Q: The target is a putative GNAT family N-acyltransferase from Abyssicoccus albus: MSNKVQQANTFVLFGHCVRIRFEVFVMEQNVPSHEELTGQEDEFIHFIAQDTTSKDYIGTALYEVIDDQIIHIRRVAVSKSHRNQGIGQMLIDYIEQFARTKGFKVSELDAQVQAIPFYEKLGYVVDSDVFLDAGIEHRTMKKDLQ

The starting minibinder is: MSAREKFRKAKTAVLVAALEQGGLPMEYLEEQEEVVERSKSGSLSESYEEQREIVEEWYGREVADRFLP

A: All structures and binding effects here are computed, and only experiments could confirm them.

Q: What happens when the binder takes Lys11 to His and Val36 to Tyr?

A: Predicted binding is greatly reduced. Lys11, in the first helix, forms a salt bridge with target Asp42, whereas histidine lies against target Phe11. Tyr36, in the second helix, touches that phenylalanine as valine does. Binder Arg8 picks up a bridge to Asp42, but binder Thr12 loses its hydrogen bond to target Glu41. Neither substitution can be blamed separately.

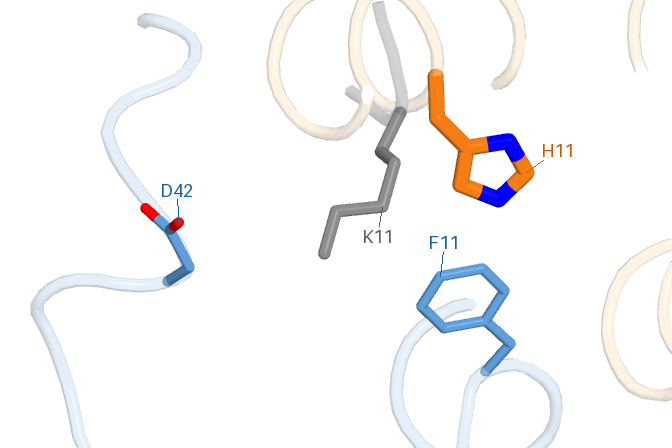
Lys11 to His near target Phe11 and Asp42, with the old side chain gray, the new one orange and target residues blue. These views use one predicted model apiece and draw its polar contacts as dashes; the text counts only contacts that most of the models share.

Q: How does Leu19 to Val fare?

A: It ranks far worse. Leu19 reaches from the first helix to target Val18, Arg19 and Phe22, and with valine the binder cannot be placed reliably. Valine is shorter and less suited to helices, so it may fill this patch poorly.

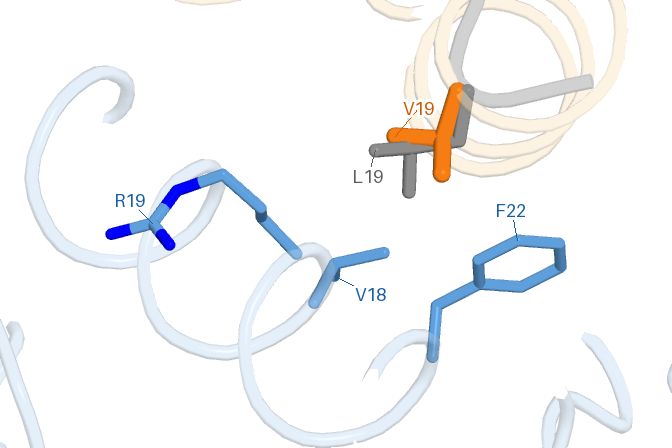
Leu19 to Val beside target Val18, Arg19 and Phe22.

Q: And Leu15 to Thr?

A: This is a predicted gain, and the candidate becomes the parent sequence. Leu15, in the first helix, meets target Phe11, Phe14, Gly15 and Val18. The smaller, more polar threonine keeps only Gly15 and Val18, and binder Glu33 loses a hydrogen bond to the backbone of target Val12. These losses do not explain the improvement.

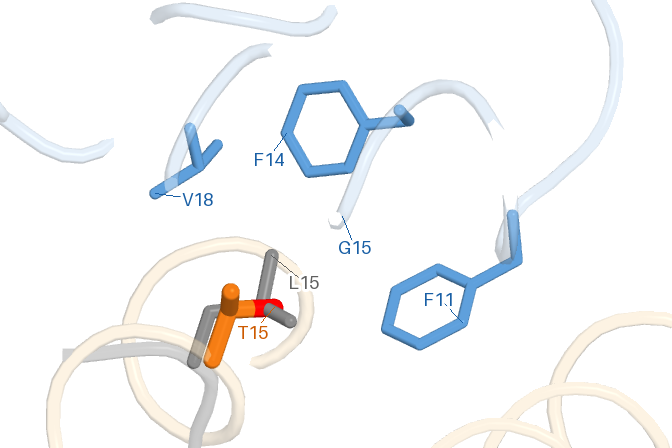
Leu15 to Thr among target Phe11, Phe14, Gly15 and Val18.

Q: What does Lys9 to His do?

A: The candidate scores far below the parent sequence. Both side chains rest against Gly39 in a target loop, and histidine adds a hydrogen bond to its backbone. That bond is evidently not enough; lysine's charge or flexibility may matter more.

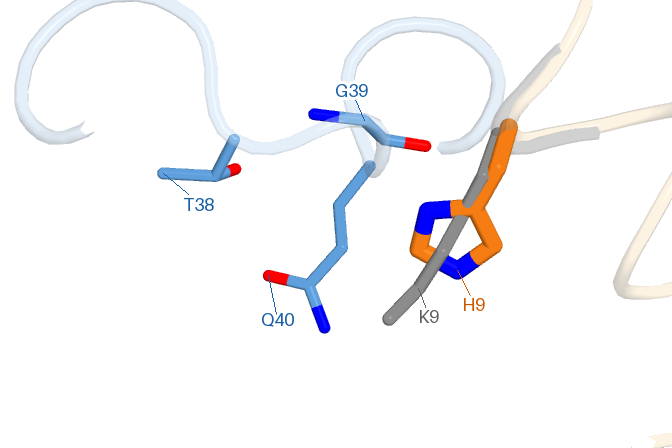
Lys9 to His next to target Thr38, Gly39 and Gln40.

Q: What about Ser41 to Thr with Ser45 to Ala?

A: Predicted binding is improved, and both substitutions are carried forward. These positions, in the binder's second and third helices, make no lasting target contact before or after. Alanine favors helices and might steady the fold, but either substitution could be responsible.

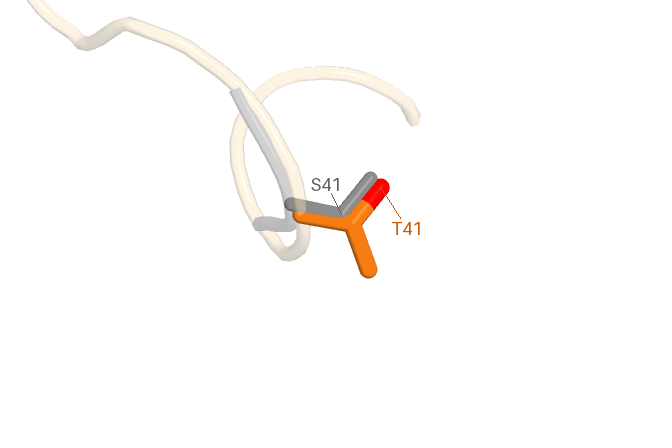
Ser41 to Thr, with no target residue near enough to be drawn.

Q: How does Glu30 to Ser compare?

A: It is expected to be a much weaker binder. Glu30, in the second helix, only grazes target Val12, and serine has no steady contact. Binder Glu33 regains its bond to the Val12 backbone, but binder Leu29 leaves target His16. Serine's lower helix preference may unsettle this stretch.

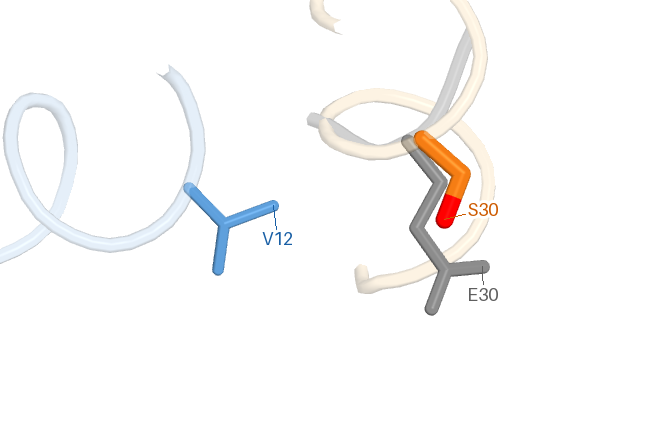
Glu30 to Ser near target Val12.

Q: And Glu20 to His?

A: It ranks worse. From the first helix, both residues touch target Phe22 and hydrogen-bond to target Ser33, and binder Glu33 again bonds to target Val12. The contacts leave the drop unexplained, though the lost negative charge could contribute.

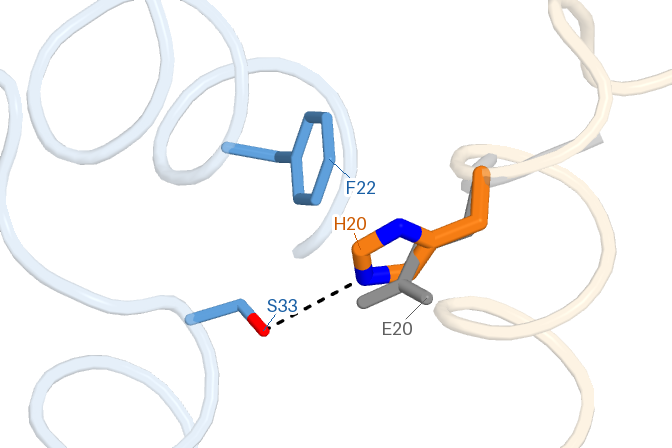
Glu20 to His beside target Phe22 and Ser33.

Q: What comes of Val16 to Ile?

A: A large predicted loss. Either side chain reaches from the first helix to target Leu37, and the bond from binder Glu33 to target Val12 returns here too. Perhaps the extra carbon crowds a snug site, but the contacts do not show that.

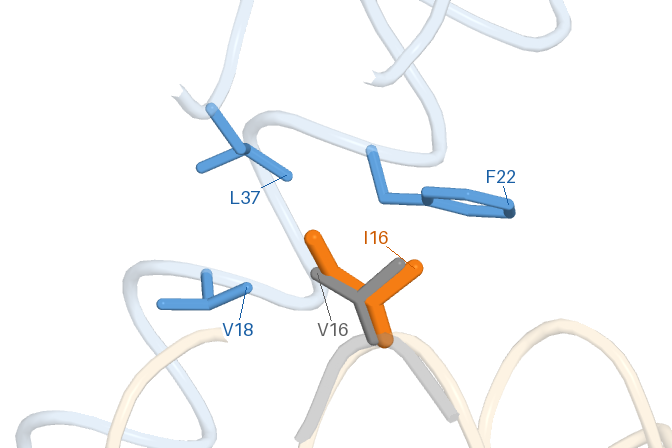
Val16 to Ile with target Val18, Phe22 and Leu37.

Q: What about Leu29 to Phe?

A: Predicted binding is sharply reduced. Leu29, in the second helix, nestles against target Phe11, Val12 and His16. With phenylalanine no dependable arrangement emerges, suggesting that a rigid ring fits this space badly.

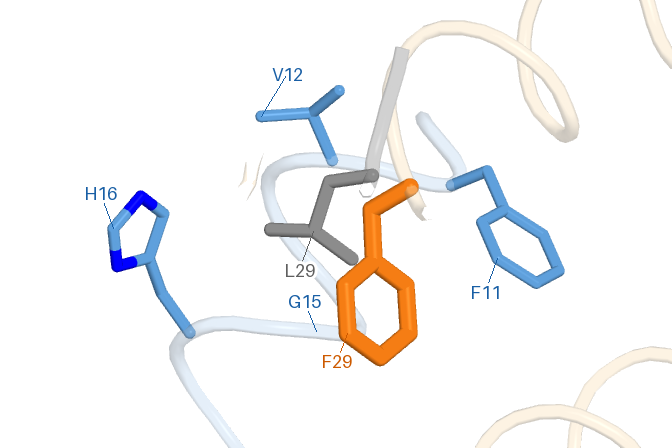
Leu29 to Phe facing target Phe11, Val12, Gly15 and His16.

Q: And Leu29 to Tyr?

A: This also scores far below the parent sequence. Leucine's fit again gives way to an uncertain complex. Since the ring fares poorly with or without a hydroxyl, bulk or shape is the likely problem.

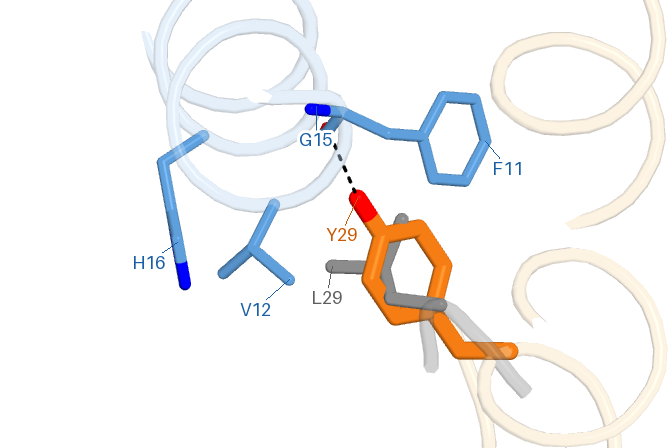
Leu29 to Tyr facing target Phe11, Val12, Gly15 and His16.

Q: How do Leu19 to Ile and Gln51 to Phe do together?

A: The candidate ranks far worse. Isoleucine retains target Val18, Arg19 and Phe22, while position 51, in the third helix, has no stable target contact either way. However, binder Val16, Glu20 and Leu29 lose their packing with target Leu37, Phe22 and His16, respectively. Isoleucine branches near the backbone, like valine, and may shift the helix, though Phe51 could also be at fault.

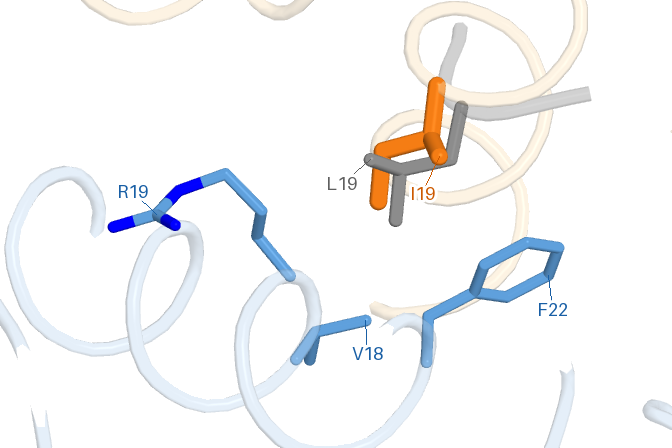
Leu19 to Ile against target Val18, Arg19 and Phe22.

Q: What about Glu30 to Gln with Glu33 to Phe?

A: A much weaker binder is expected. In the parent sequence, Glu30 brushes target Val12, and Glu33 lies against target Phe11 and Val12. The candidate has no trustworthy placement. Lost charge or added bulk on the second helix could be the cause, but the substitutions cannot be separated.

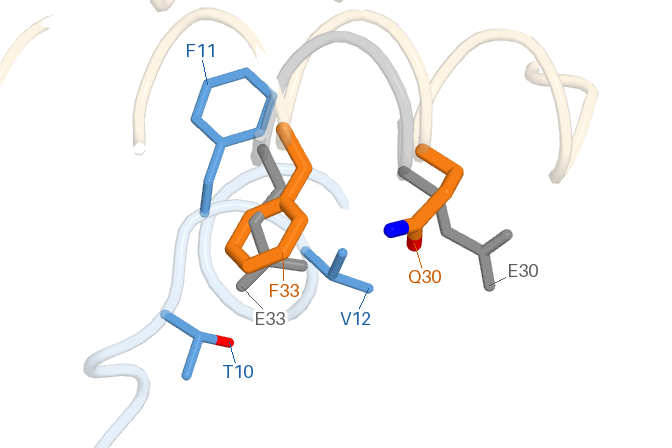
Glu33 to Phe and Glu30 to Gln near target Thr10, Phe11 and Val12.

Q: And Leu24 to Ile?

A: The predicted loss is large. Leu24 sits in the loop between the binder's first two helices and contacts target Gly15 and Arg19, which isoleucine scarcely reaches. Binder Leu29 also loses target His16, although binder Glu33 bonds to target Val12. Leucine's shape seems to matter as well as its hydrophobicity.

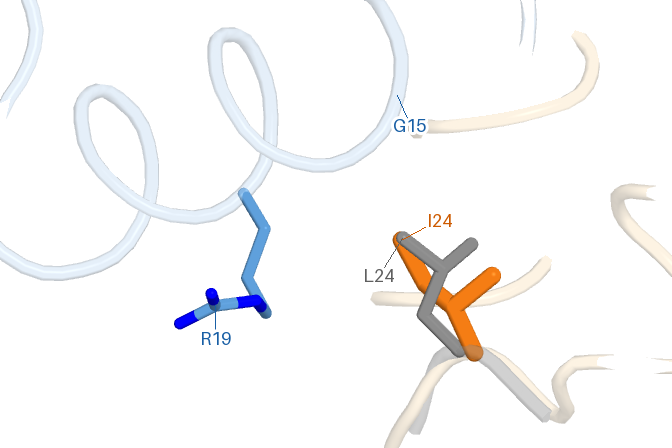
Leu24 to Ile beside target Gly15 and Arg19.

Q: What does Thr15 to Leu do?

A: It scores above the parent sequence and replaces it. Leucine adds target Phe11 and Phe14 to threonine's Gly15 and Val18, and binder Glu33 recovers its bond to target Val12. Covering aromatic rings plausibly helps, yet the opposite substitution is also a predicted gain before Thr41 and Ala45 are present. The preference may depend on that background or reflect variation between predictions.

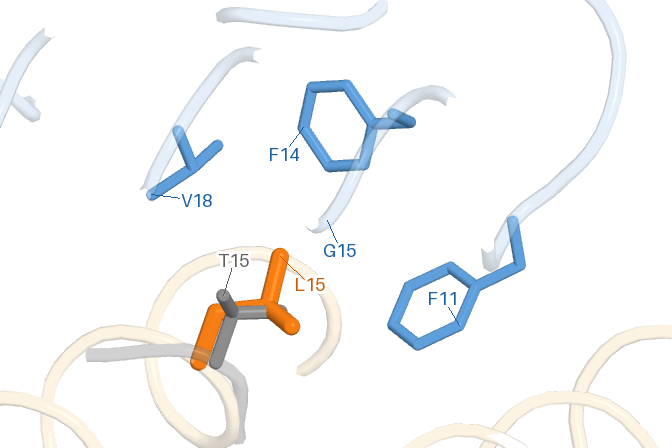
Thr15 to Leu among target Phe11, Phe14, Gly15 and Val18.

Q: How does Glu33 to Lys fare?

A: Predicted binding is greatly reduced. Glu33 now both touches target Phe11 and Val12 and hydrogen-bonds to their backbone, while the lysine candidate's position is uncertain. Backbone NH groups at the start of a helix welcome a carboxylate, and lysine probably cannot fill that role.

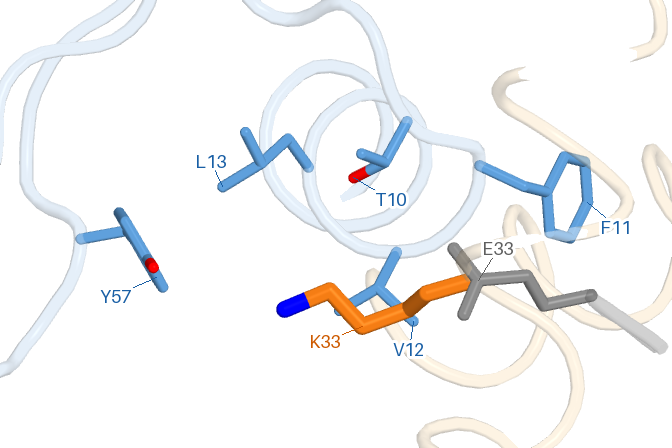
Glu33 to Lys, laid onto the earlier design's pose, near target Thr10, Phe11 and Val12.

Q: And Leu19 to Pro?

A: It ranks far worse. Leucine's contacts with target Val18, Arg19 and Phe22 give way to a complex that cannot be modelled with confidence. Proline lacks both leucine's reach and a backbone NH, so it probably distorts the helix.

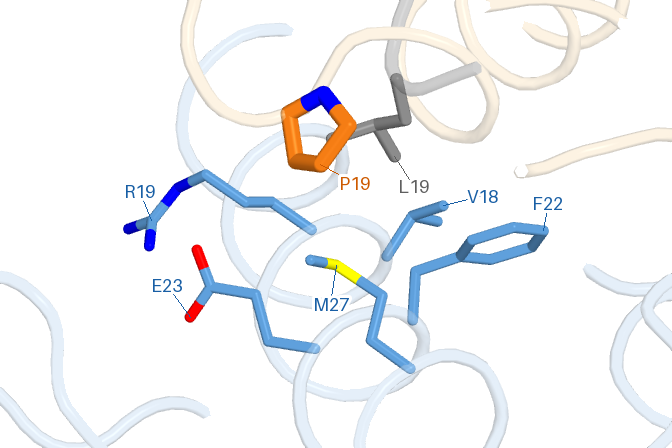
Leu19 to Pro near target Val18, Arg19 and Phe22.

Q: What about Arg8 to Leu with Glu33 to Leu?

A: This is a large predicted loss. Arg8, in the first helix, touches target Asp42 and forms a salt bridge with target Glu43, while Glu33 bonds to the target backbone. Leucine side chains can make neither polar interaction, and no reliable placement is found. Either substitution, or both, could account for it.

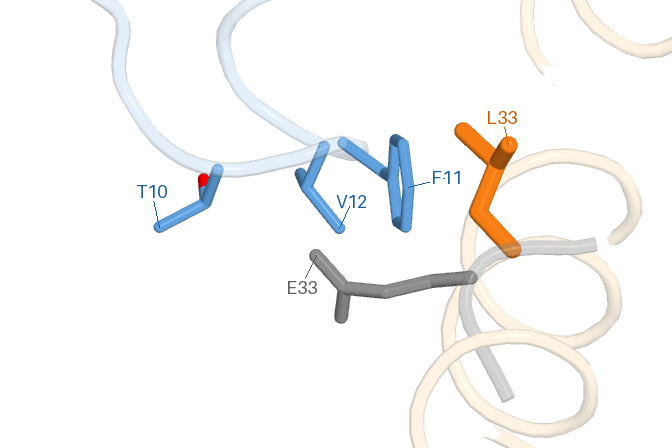
Glu33 to Leu near target Thr10, Phe11 and Val12.

Q: Which design ranks best overall?

A: The candidate with Leu15 restored: MSAREKFRKAKTAVLVAALEQGGLPMEYLEEQEEVVERSKTGSLAESYEEQREIVEEWYGREVADRFLP

It differs from the start only by Ser41 to Thr and Ser45 to Ala, both away from the interface, yet it ranks far better and its complex is confidently predicted.

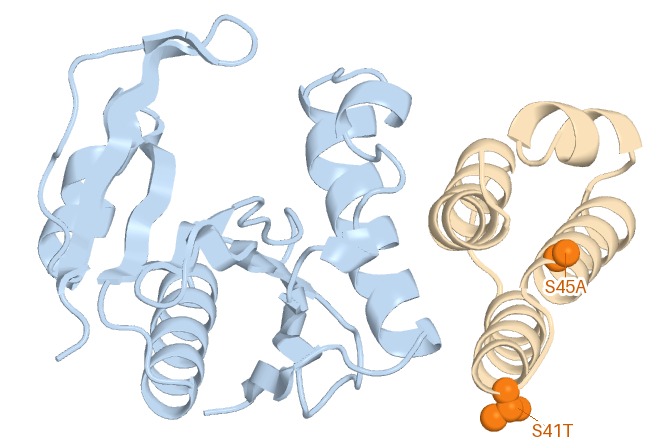
The whole final complex, with the target pale blue, the binder pale orange and side chains that differ from the start as orange spheres.

Q: What does this target want from a binder?

A: The predictions favor aliphatic side chains of closely matched shape along the target helix running from Phe11 to Phe22. On the binder, that means leucine at 19, 24 and 29, and less certainly at 15, with Val16 against target Leu37.

Around this core they favor keeping the binder's polar residues: Glu33 at the backbone of target Phe11 and Val12, Glu20 at target Ser33, and Lys9 and Glu30 at the edges. In the best design, binder Arg8, Lys11 and Thr12 meet target Glu43, Asp42 and Glu41, respectively, though none is tested alone. Thr41 and Ala45 are favored as a pair.

They disfavor aromatic rings at binder position 29, valine or proline at 19, isoleucine at 16 or 24, and a positive charge at 33. An extra hydrogen bond alone is no assurance of better predicted binding.